Nanobody variants against a putative Fis-like DNA-binding protein

The target was a putative Fis-like DNA-binding protein from Gammaproteobacteria.

Target sequence: MDNKLVKHTHTAQPTTPPQTLRDSVHHSMTSYFKQLDGQPVTDVYQMVLAEIEAPLFETVMAYTKDNQTKASELLGLNRGTLRKKLKQYGLL

Starting nanobody, numbered sequentially along the chain: QVQLVESGGGLVQPGGSLRLSCAASGFTFIGALMIWVRQAPGKGPEWIAYITPLFSFRRDDSTKGRFTISRDNAKNTLYLQMTSLKPEDTALYYCARGKLSTDEIDYRGPGTQVTVSS

The predicted pose of the binder on its target:
């Protein structure tokens, strides 16, 4: 009864889909830690950061038509930092 | 001991479909970046697709969307669904574990052969 209430049998009401980026992250991580169920992991911080940063940089580079100067201004990052992040995510 | 064991390969006619599986053991599967790689005779390895612990994935454009990577964390199994197979897809297909921090493969399986021929 206890563990079945929250996730499986207890979407008795329609669940509200995540409405915000914050809600999406919270929902995904809640599900992840439930499935992880105490197994040892590391690098969760970088895992989550990469899930967000990669699409952020992809969309900003598309929006600026690959103009790194405009992208750096829009993101509020210096150009060197932007280039380092782009290389990290395979976008350069 | 880390183990990755692929299955589901074989001989298939052009236009056919195959589903490859990769059974994983000896590590926390749900926390791993998982990758499908193929290697045709006389060619270098080619990354086909990868999938993150949070189900984000990327596919190499060369497959034109014909291949779909997925994972079942409850069964510790990685999948590659291949459709509209062509002779050019003939290769040894293997799964690999990657490191999120370096984007490098740190373990691979022995592979399963896929042969697309009339």
């Amino acid at each position: 009864m206890d563990n079945k209430l929250v996730k499986h049998t207890h979407t008795a009401q329609p669940t509200t889909p995540p409405q915000t980026l914050r809600d999406s992250v919270h929902h995904s991580m809640t599900s992840y830690f439930k499935q992880l169920d105490g197994q040892p992991v590391t690098d969760v911080y970088q895992m989550v950061l990469a899930e967000i940063e990669a699409p952020l940089f992809e969309t900003v580079m598309a929006y600026t038509k690959d103009n790194q100067t405009k992208a750096s201004e829009l993101l509020g990052l210096n150009r060197g930092t932007l280039r380092k992040k782009l290389k990290q995510y395979g976008l350069l | 001991q880390v183990q990755l064991v692929e299955s589901g390969g074989g001989l298939v006619q052009p236009g056919g479909s195959l589903r490859l599986s990769c059974a994983a053991s000896g590590f926390t599967f749900i926390g791993a970046l998982m990758i499908w790689v193929r290697q045709a005779p006389g060619k270098g390895p080619e990354w086909i697709a990868y999938i993150t612990p949070l189900f984000s994935f990327r596919r190499d454009d060369s497959t034109k969307g014909r291949f779909t990577i997925s994972r079942d964390n409850a069964k510790n199994t990685l999948y590659l669904q291949m459709t509209s197979l062509k002779p050019e897809d003939t290769a040894l297909y293997y799964c690999a574990r990657g490191k999120l921090s370096t984007d490098e493969i740190d373990y691979r399986g022995p592979g399963t052969q896929v042969t697309v021929s009339s």

All structures and outcomes described here were computed and remain unverified by experiment.

The first variant changed the binder's I to F at position 30, in CDR1, and R to K at position 58, in CDR2. I30 had rested against target Y32, Q35 and L36, and R58 had formed a salt bridge with target E58. With these edits, predicted engagement was impaired, and the starting design remained the parent. No reliable pose emerged, so neither edit could be singled out.

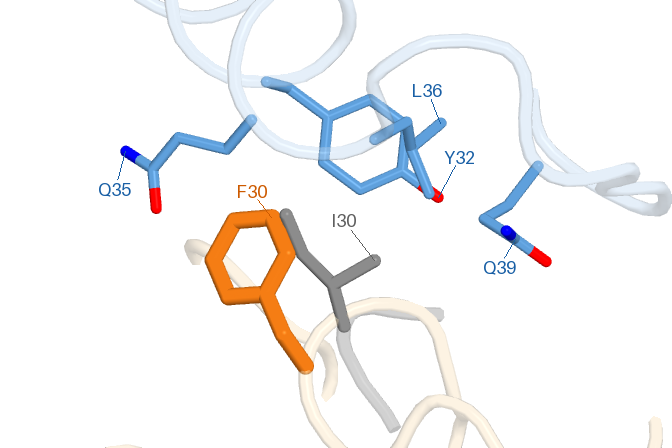
I to F at position 30, with the old side chain in gray, the new one in orange, and target Y32, Q35, L36 and Q39 in blue. Dashes in these pictures mark polar contacts in a single prediction; the text follows the consensus of the predictions, so the two can differ.

Next, T to I at position 28, in CDR1, accompanied R to T at position 58. Binder T28 had touched target Q39 and hydrogen-bonded to the P40 backbone, while R58 had paired with target E58. Predicted binding moved downward, and the parent was kept. The model could not place this variant reliably, but both edits removed bonding groups, so either may have contributed.

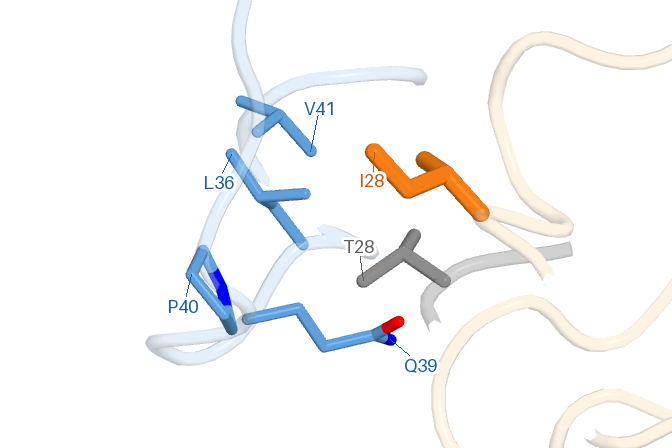
T to I at position 28, beside target L36, Q39, P40 and V41.

F to T at position 57 replaced a CDR2 residue with no stable target contact. The edit was predicted to benefit binding and was carried forward. T57 made no stable contact either, but neighbouring R58 traded its salt bridge for hydrogen bonds to the backbones of target Y89 and G90. The benefit may therefore have come indirectly, through repositioning of the loop.

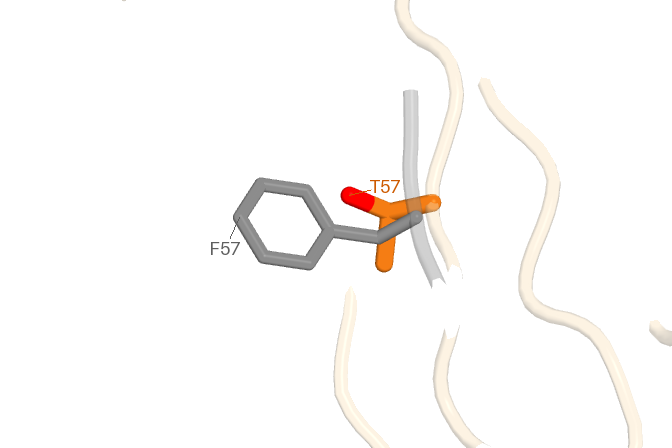
F to T at position 57, with no target residue close enough to show.

L to G at position 100 removed a CDR3 side chain that had grazed target M47. This edit favored binding in the model and entered the parent. G100 only brushed target D43, but adjacent binder S101 gained hydrogen bonds to D43 and contact with target Q46, while binder T28 lost its packing against target P40. Glycine's small size and flexibility plausibly let CDR3 settle closer.

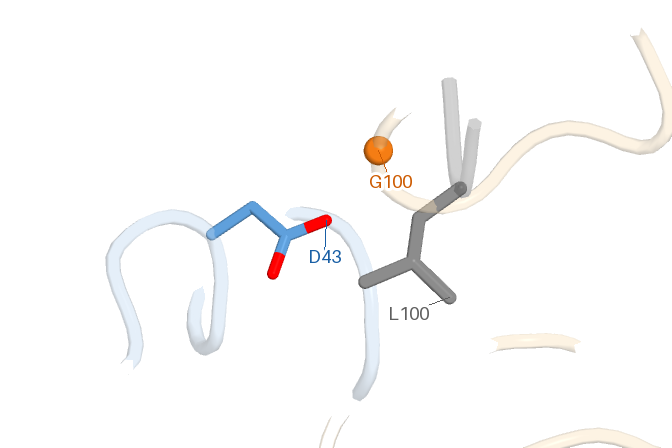
L to G at position 100 near target D43, with the old binder laid onto the new pose.

T to I at position 28 was then paired with R to Y at position 58. The old residues had hydrogen-bonded to the target backbone, T28 at P40 and R58 at Y89 and G90. The pair made a looser predicted binder and was dropped. I28 lay against target Q39 and P40 without the hydrogen bond, Y58 scarcely reached target A54, and binder S101 lost some bonding. Losing the bonds to the target backbone probably mattered, though the edits were not separated.

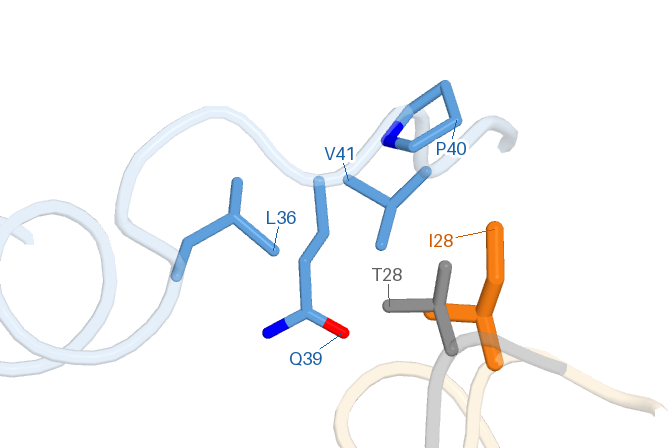
T to I at position 28, with target L36, Q39, P40 and V41.

F to G at position 55 removed a CDR2 ring that had no lasting target contact. With this edit, predicted engagement was roughly preserved, and the parent stayed unchanged. G55 also stayed clear, binder T52 gained packing against target E51, and binder S101 lost hydrogen bonds to target D43 and M47. Those bonds thus seemed dispensable or readily offset.

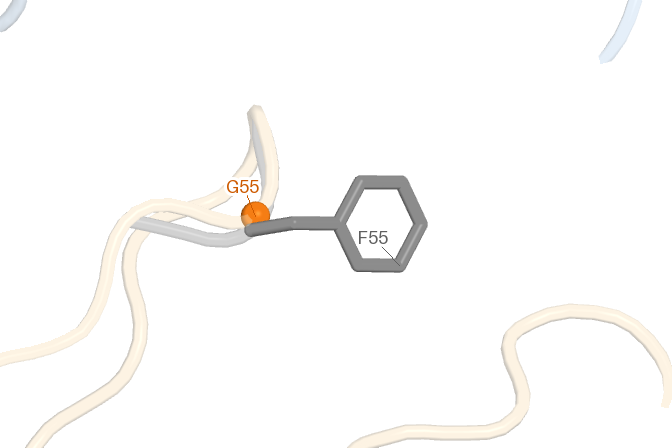
F to G at position 55, with no target residue near enough to draw.

Another variant combined S to F at position 56, in CDR2, with S to G at position 101. S56 had hydrogen-bonded to target E51, and S101 had bonded to target D43 and M47 and touched Q46. Predicted binding fell sharply, and the edits were discarded. No dependable pose was obtained. A bulky ring beside the target's carboxylate and the loss of the CDR3 hydroxyl were both possible causes.

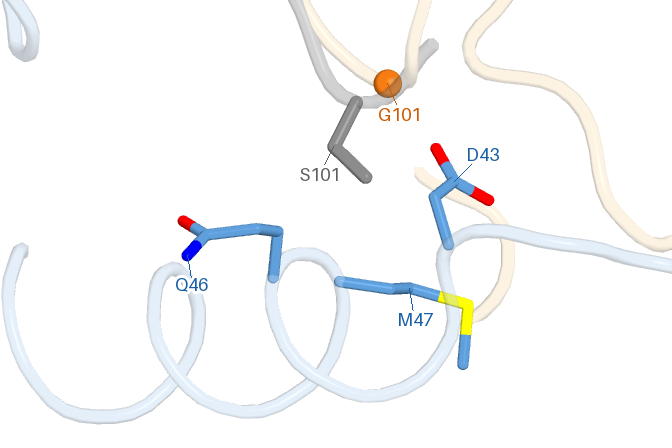
S to G at position 101 near target D43, Q46 and M47, with the variant laid onto the parent's pose.

I to V at position 30 shortened the side chain lying against target Y32, Q35 and L36. Relative to the parent, the edit was predicted to be strongly detrimental and was not kept. V30 retained a backbone hydrogen bond to target Y32 but exchanged Q35 for V41 as the pose shifted, and binder S101 lost contacts with target D43 and Q46. Isoleucine's extra carbon apparently helped seat the whole binder.

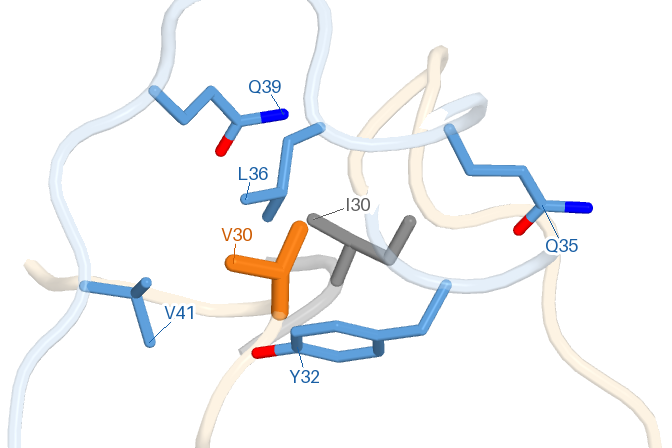
I to V at position 30, among target Y32, Q35, L36, Q39 and V41.

L to Y at position 54 enlarged a CDR2 residue nestled among target M29, Y32, M47 and E51. This strongly disfavored modelled binding, and the parent stood. The variant had no reliable pose, possibly because a largely nonpolar pocket that suited leucine could not accommodate a longer, hydroxyl-bearing ring.

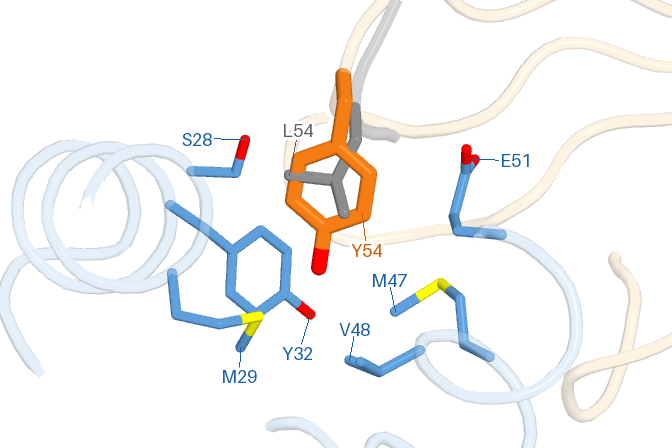
L to Y at position 54, among target S28, M29, Y32, M47, V48 and E51.

R to T at position 58, now alone, removed the side chain that bonded to the backbones of target Y89 and G90. The result was a looser predicted binder, which was set aside. T58 held no stable contact, and hydrogen bonds from binder I30 to target Y32 and binder S101 to target D43 disappeared. Threonine was probably too short to span the gap.

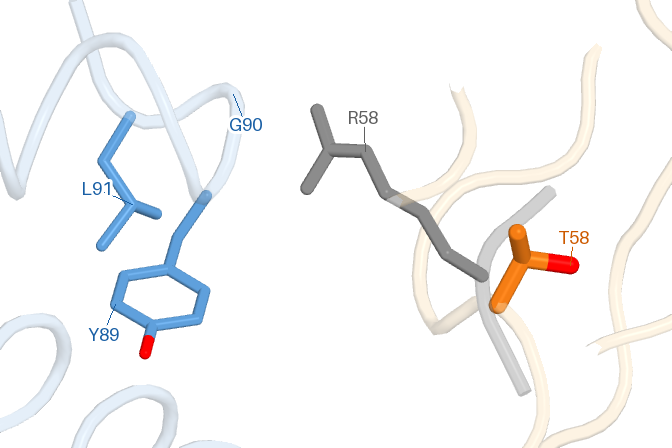
R to T at position 58, near target Y89, G90 and L91.

R to E at position 58 reversed the charge facing the same target backbone. With glutamate there, predicted engagement was impaired, so arginine stayed. The new residue found no steady partner, and the same I30 and S101 bonds were lost. Since neutral threonine also fell short, loss of arginine's reach and hydrogen-bond donors seemed a better explanation than repulsion alone.

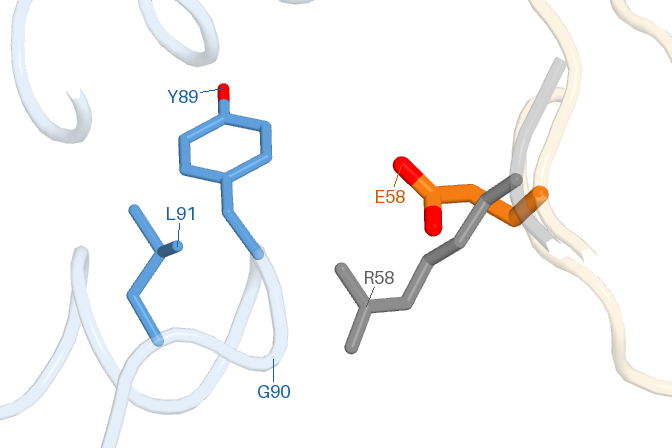
R to E at position 58, near target Y89, G90 and L91.

F to N at position 55 came with D to I at position 103, in CDR3. Neither old residue had consistently touched the target. Predicted binding rose sharply, and both edits entered the parent. N55 remained free, while I103 formed a backbone-to-backbone hydrogen bond with target Q88. Binder framework residue W47 now met target G90, and binder Y50 leaned on target Y89 and bonded to its backbone. Binder S101 lost its bonds to target D43, and binder R58 released target G90 and again paired with target E58. Removing a charge from CDR3 may have eased the approach to the target's C-terminal end, although the edit at 103 was never tested alone.

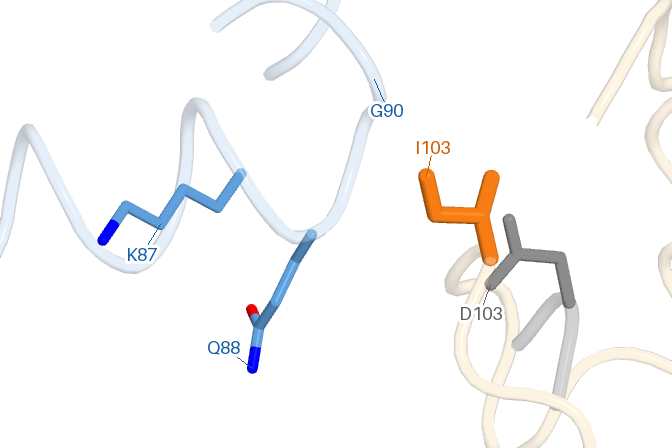
D to I at position 103, beside target K87, Q88 and G90.

A to S at position 32 added a hydroxyl to a CDR1 residue without stable target contact. The edit was predicted to be about neutral and was not retained. Binder R58 regained a hydrogen bond to the target G90 backbone, but S32 found no partner, which probably explained the lack of effect.

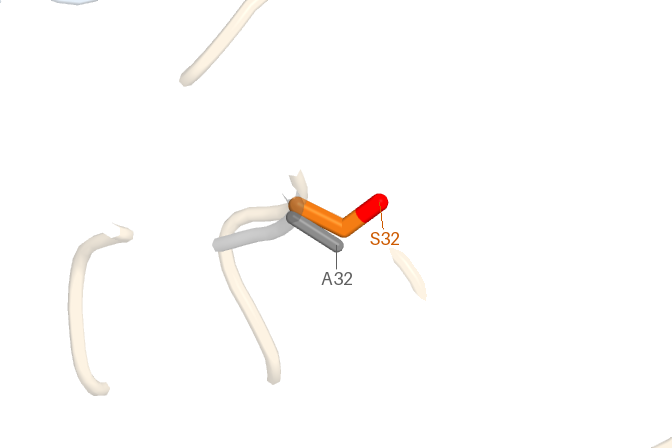
A to S at position 32, with no target residue close enough to show.

I to V at position 30 was next combined with S to Y at position 56. I30 had contacted target Y32, Q35 and L36, and S56 had bonded to target E51. Together the edits disfavored predicted binding and were dropped. V30 kept the packing but lost its backbone bond to target Y32, and Y56 bonded to target E58 instead of E51. New contacts from binder T52, L54 and R58 apparently did not compensate, and the cost could not be assigned to either edit.

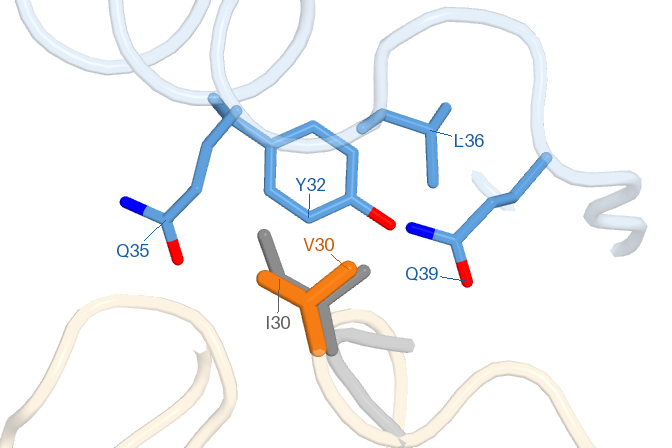
I to V at position 30, beside target Y32, Q35, L36 and Q39.

L to R at position 54 was paired with R to I at position 58. L54 had filled the pocket around target M29 and M47, and R58 had engaged target E58 and L91. The pair made a much looser predicted binder and was rejected. In a shifted pose, R54 left both methionines and hydrogen-bonded to target S28 and Q35, I58 made no steady contact, and binder I30 and S56 lost their hydrogen bonds. A charge probably suited the pocket poorly, compounding the loss of R58.

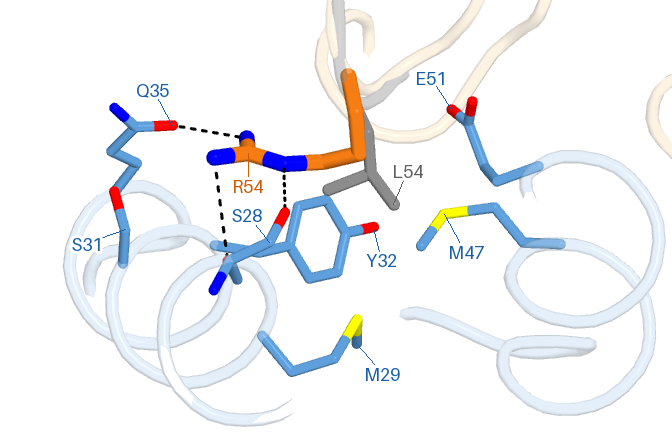
L to R at position 54, among target S28, M29, Y32, Q35, M47 and E51.

S to D at position 56 replaced the hydroxyl bonded to target E51 with a carboxylate. With this edit, predicted engagement was impaired, and serine was retained. D56 lay against target E51 without a hydrogen bond, and binder T52 gained packing there. Losing the donor and bringing like charges together likely explained the decline.

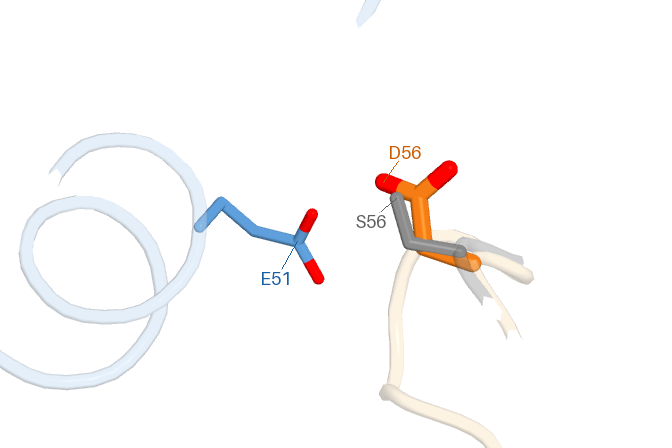
S to D at position 56, beside target E51.

The best design overall carried F to N at position 55, F to T at position 57, L to G at position 100 and D to I at position 103. It was predicted to bind far better than the starting nanobody, with a confidently modelled interface.

Final sequence: QVQLVESGGGLVQPGGSLRLSCAASGFTFIGALMIWVRQAPGKGPEWIAYITPLNSTRRDDSTKGRFTISRDNAKNTLYLQMTSLKPEDTALYYCARGKGSTIEIDYRGPGTQVTVSS

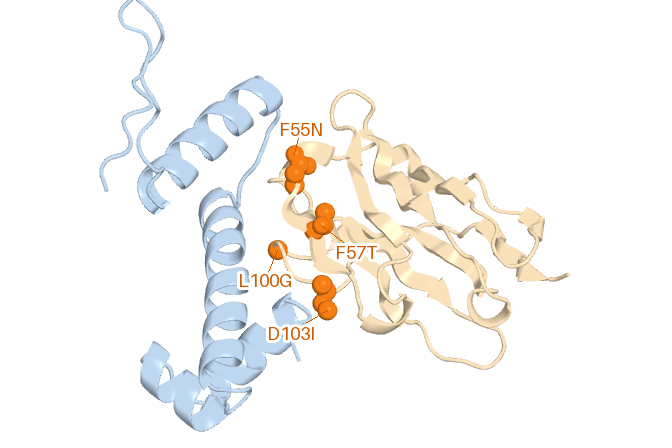
The final complex, with the target in pale blue, the binder in pale orange and side chains that differ from the start as orange spheres.

Overall, the predictions favored closely fitting aliphatic side chains at two binder positions: I30 against target Y32, Q35 and L36, and L54 among target M29, Y32, M47 and E51, with binder P53 also covering M47. Around these they favored small hydroxyl residues, with T52 and S56 bonding to target E51 and T28 to the target P40 backbone, although only S56 was edited alone. Position 58 was best served by arginine, whose long, positive side chain could reach either target E58 or the backbone of Y89 and G90. Binder W47, Y50, T102 and I103 extended the interface over target Q88 to G90. Threonine at 57 and glycine at 100 appeared to help indirectly, and asparagine at 55 and isoleucine at 103 were favored as a pair. The predictions argued against shortening I30, putting a bulky ring or a charge at 54, placing acidic or aromatic residues at 56, and replacing R58, though the evidence on a charge at 54 and aromatics at 56 came only from combined edits.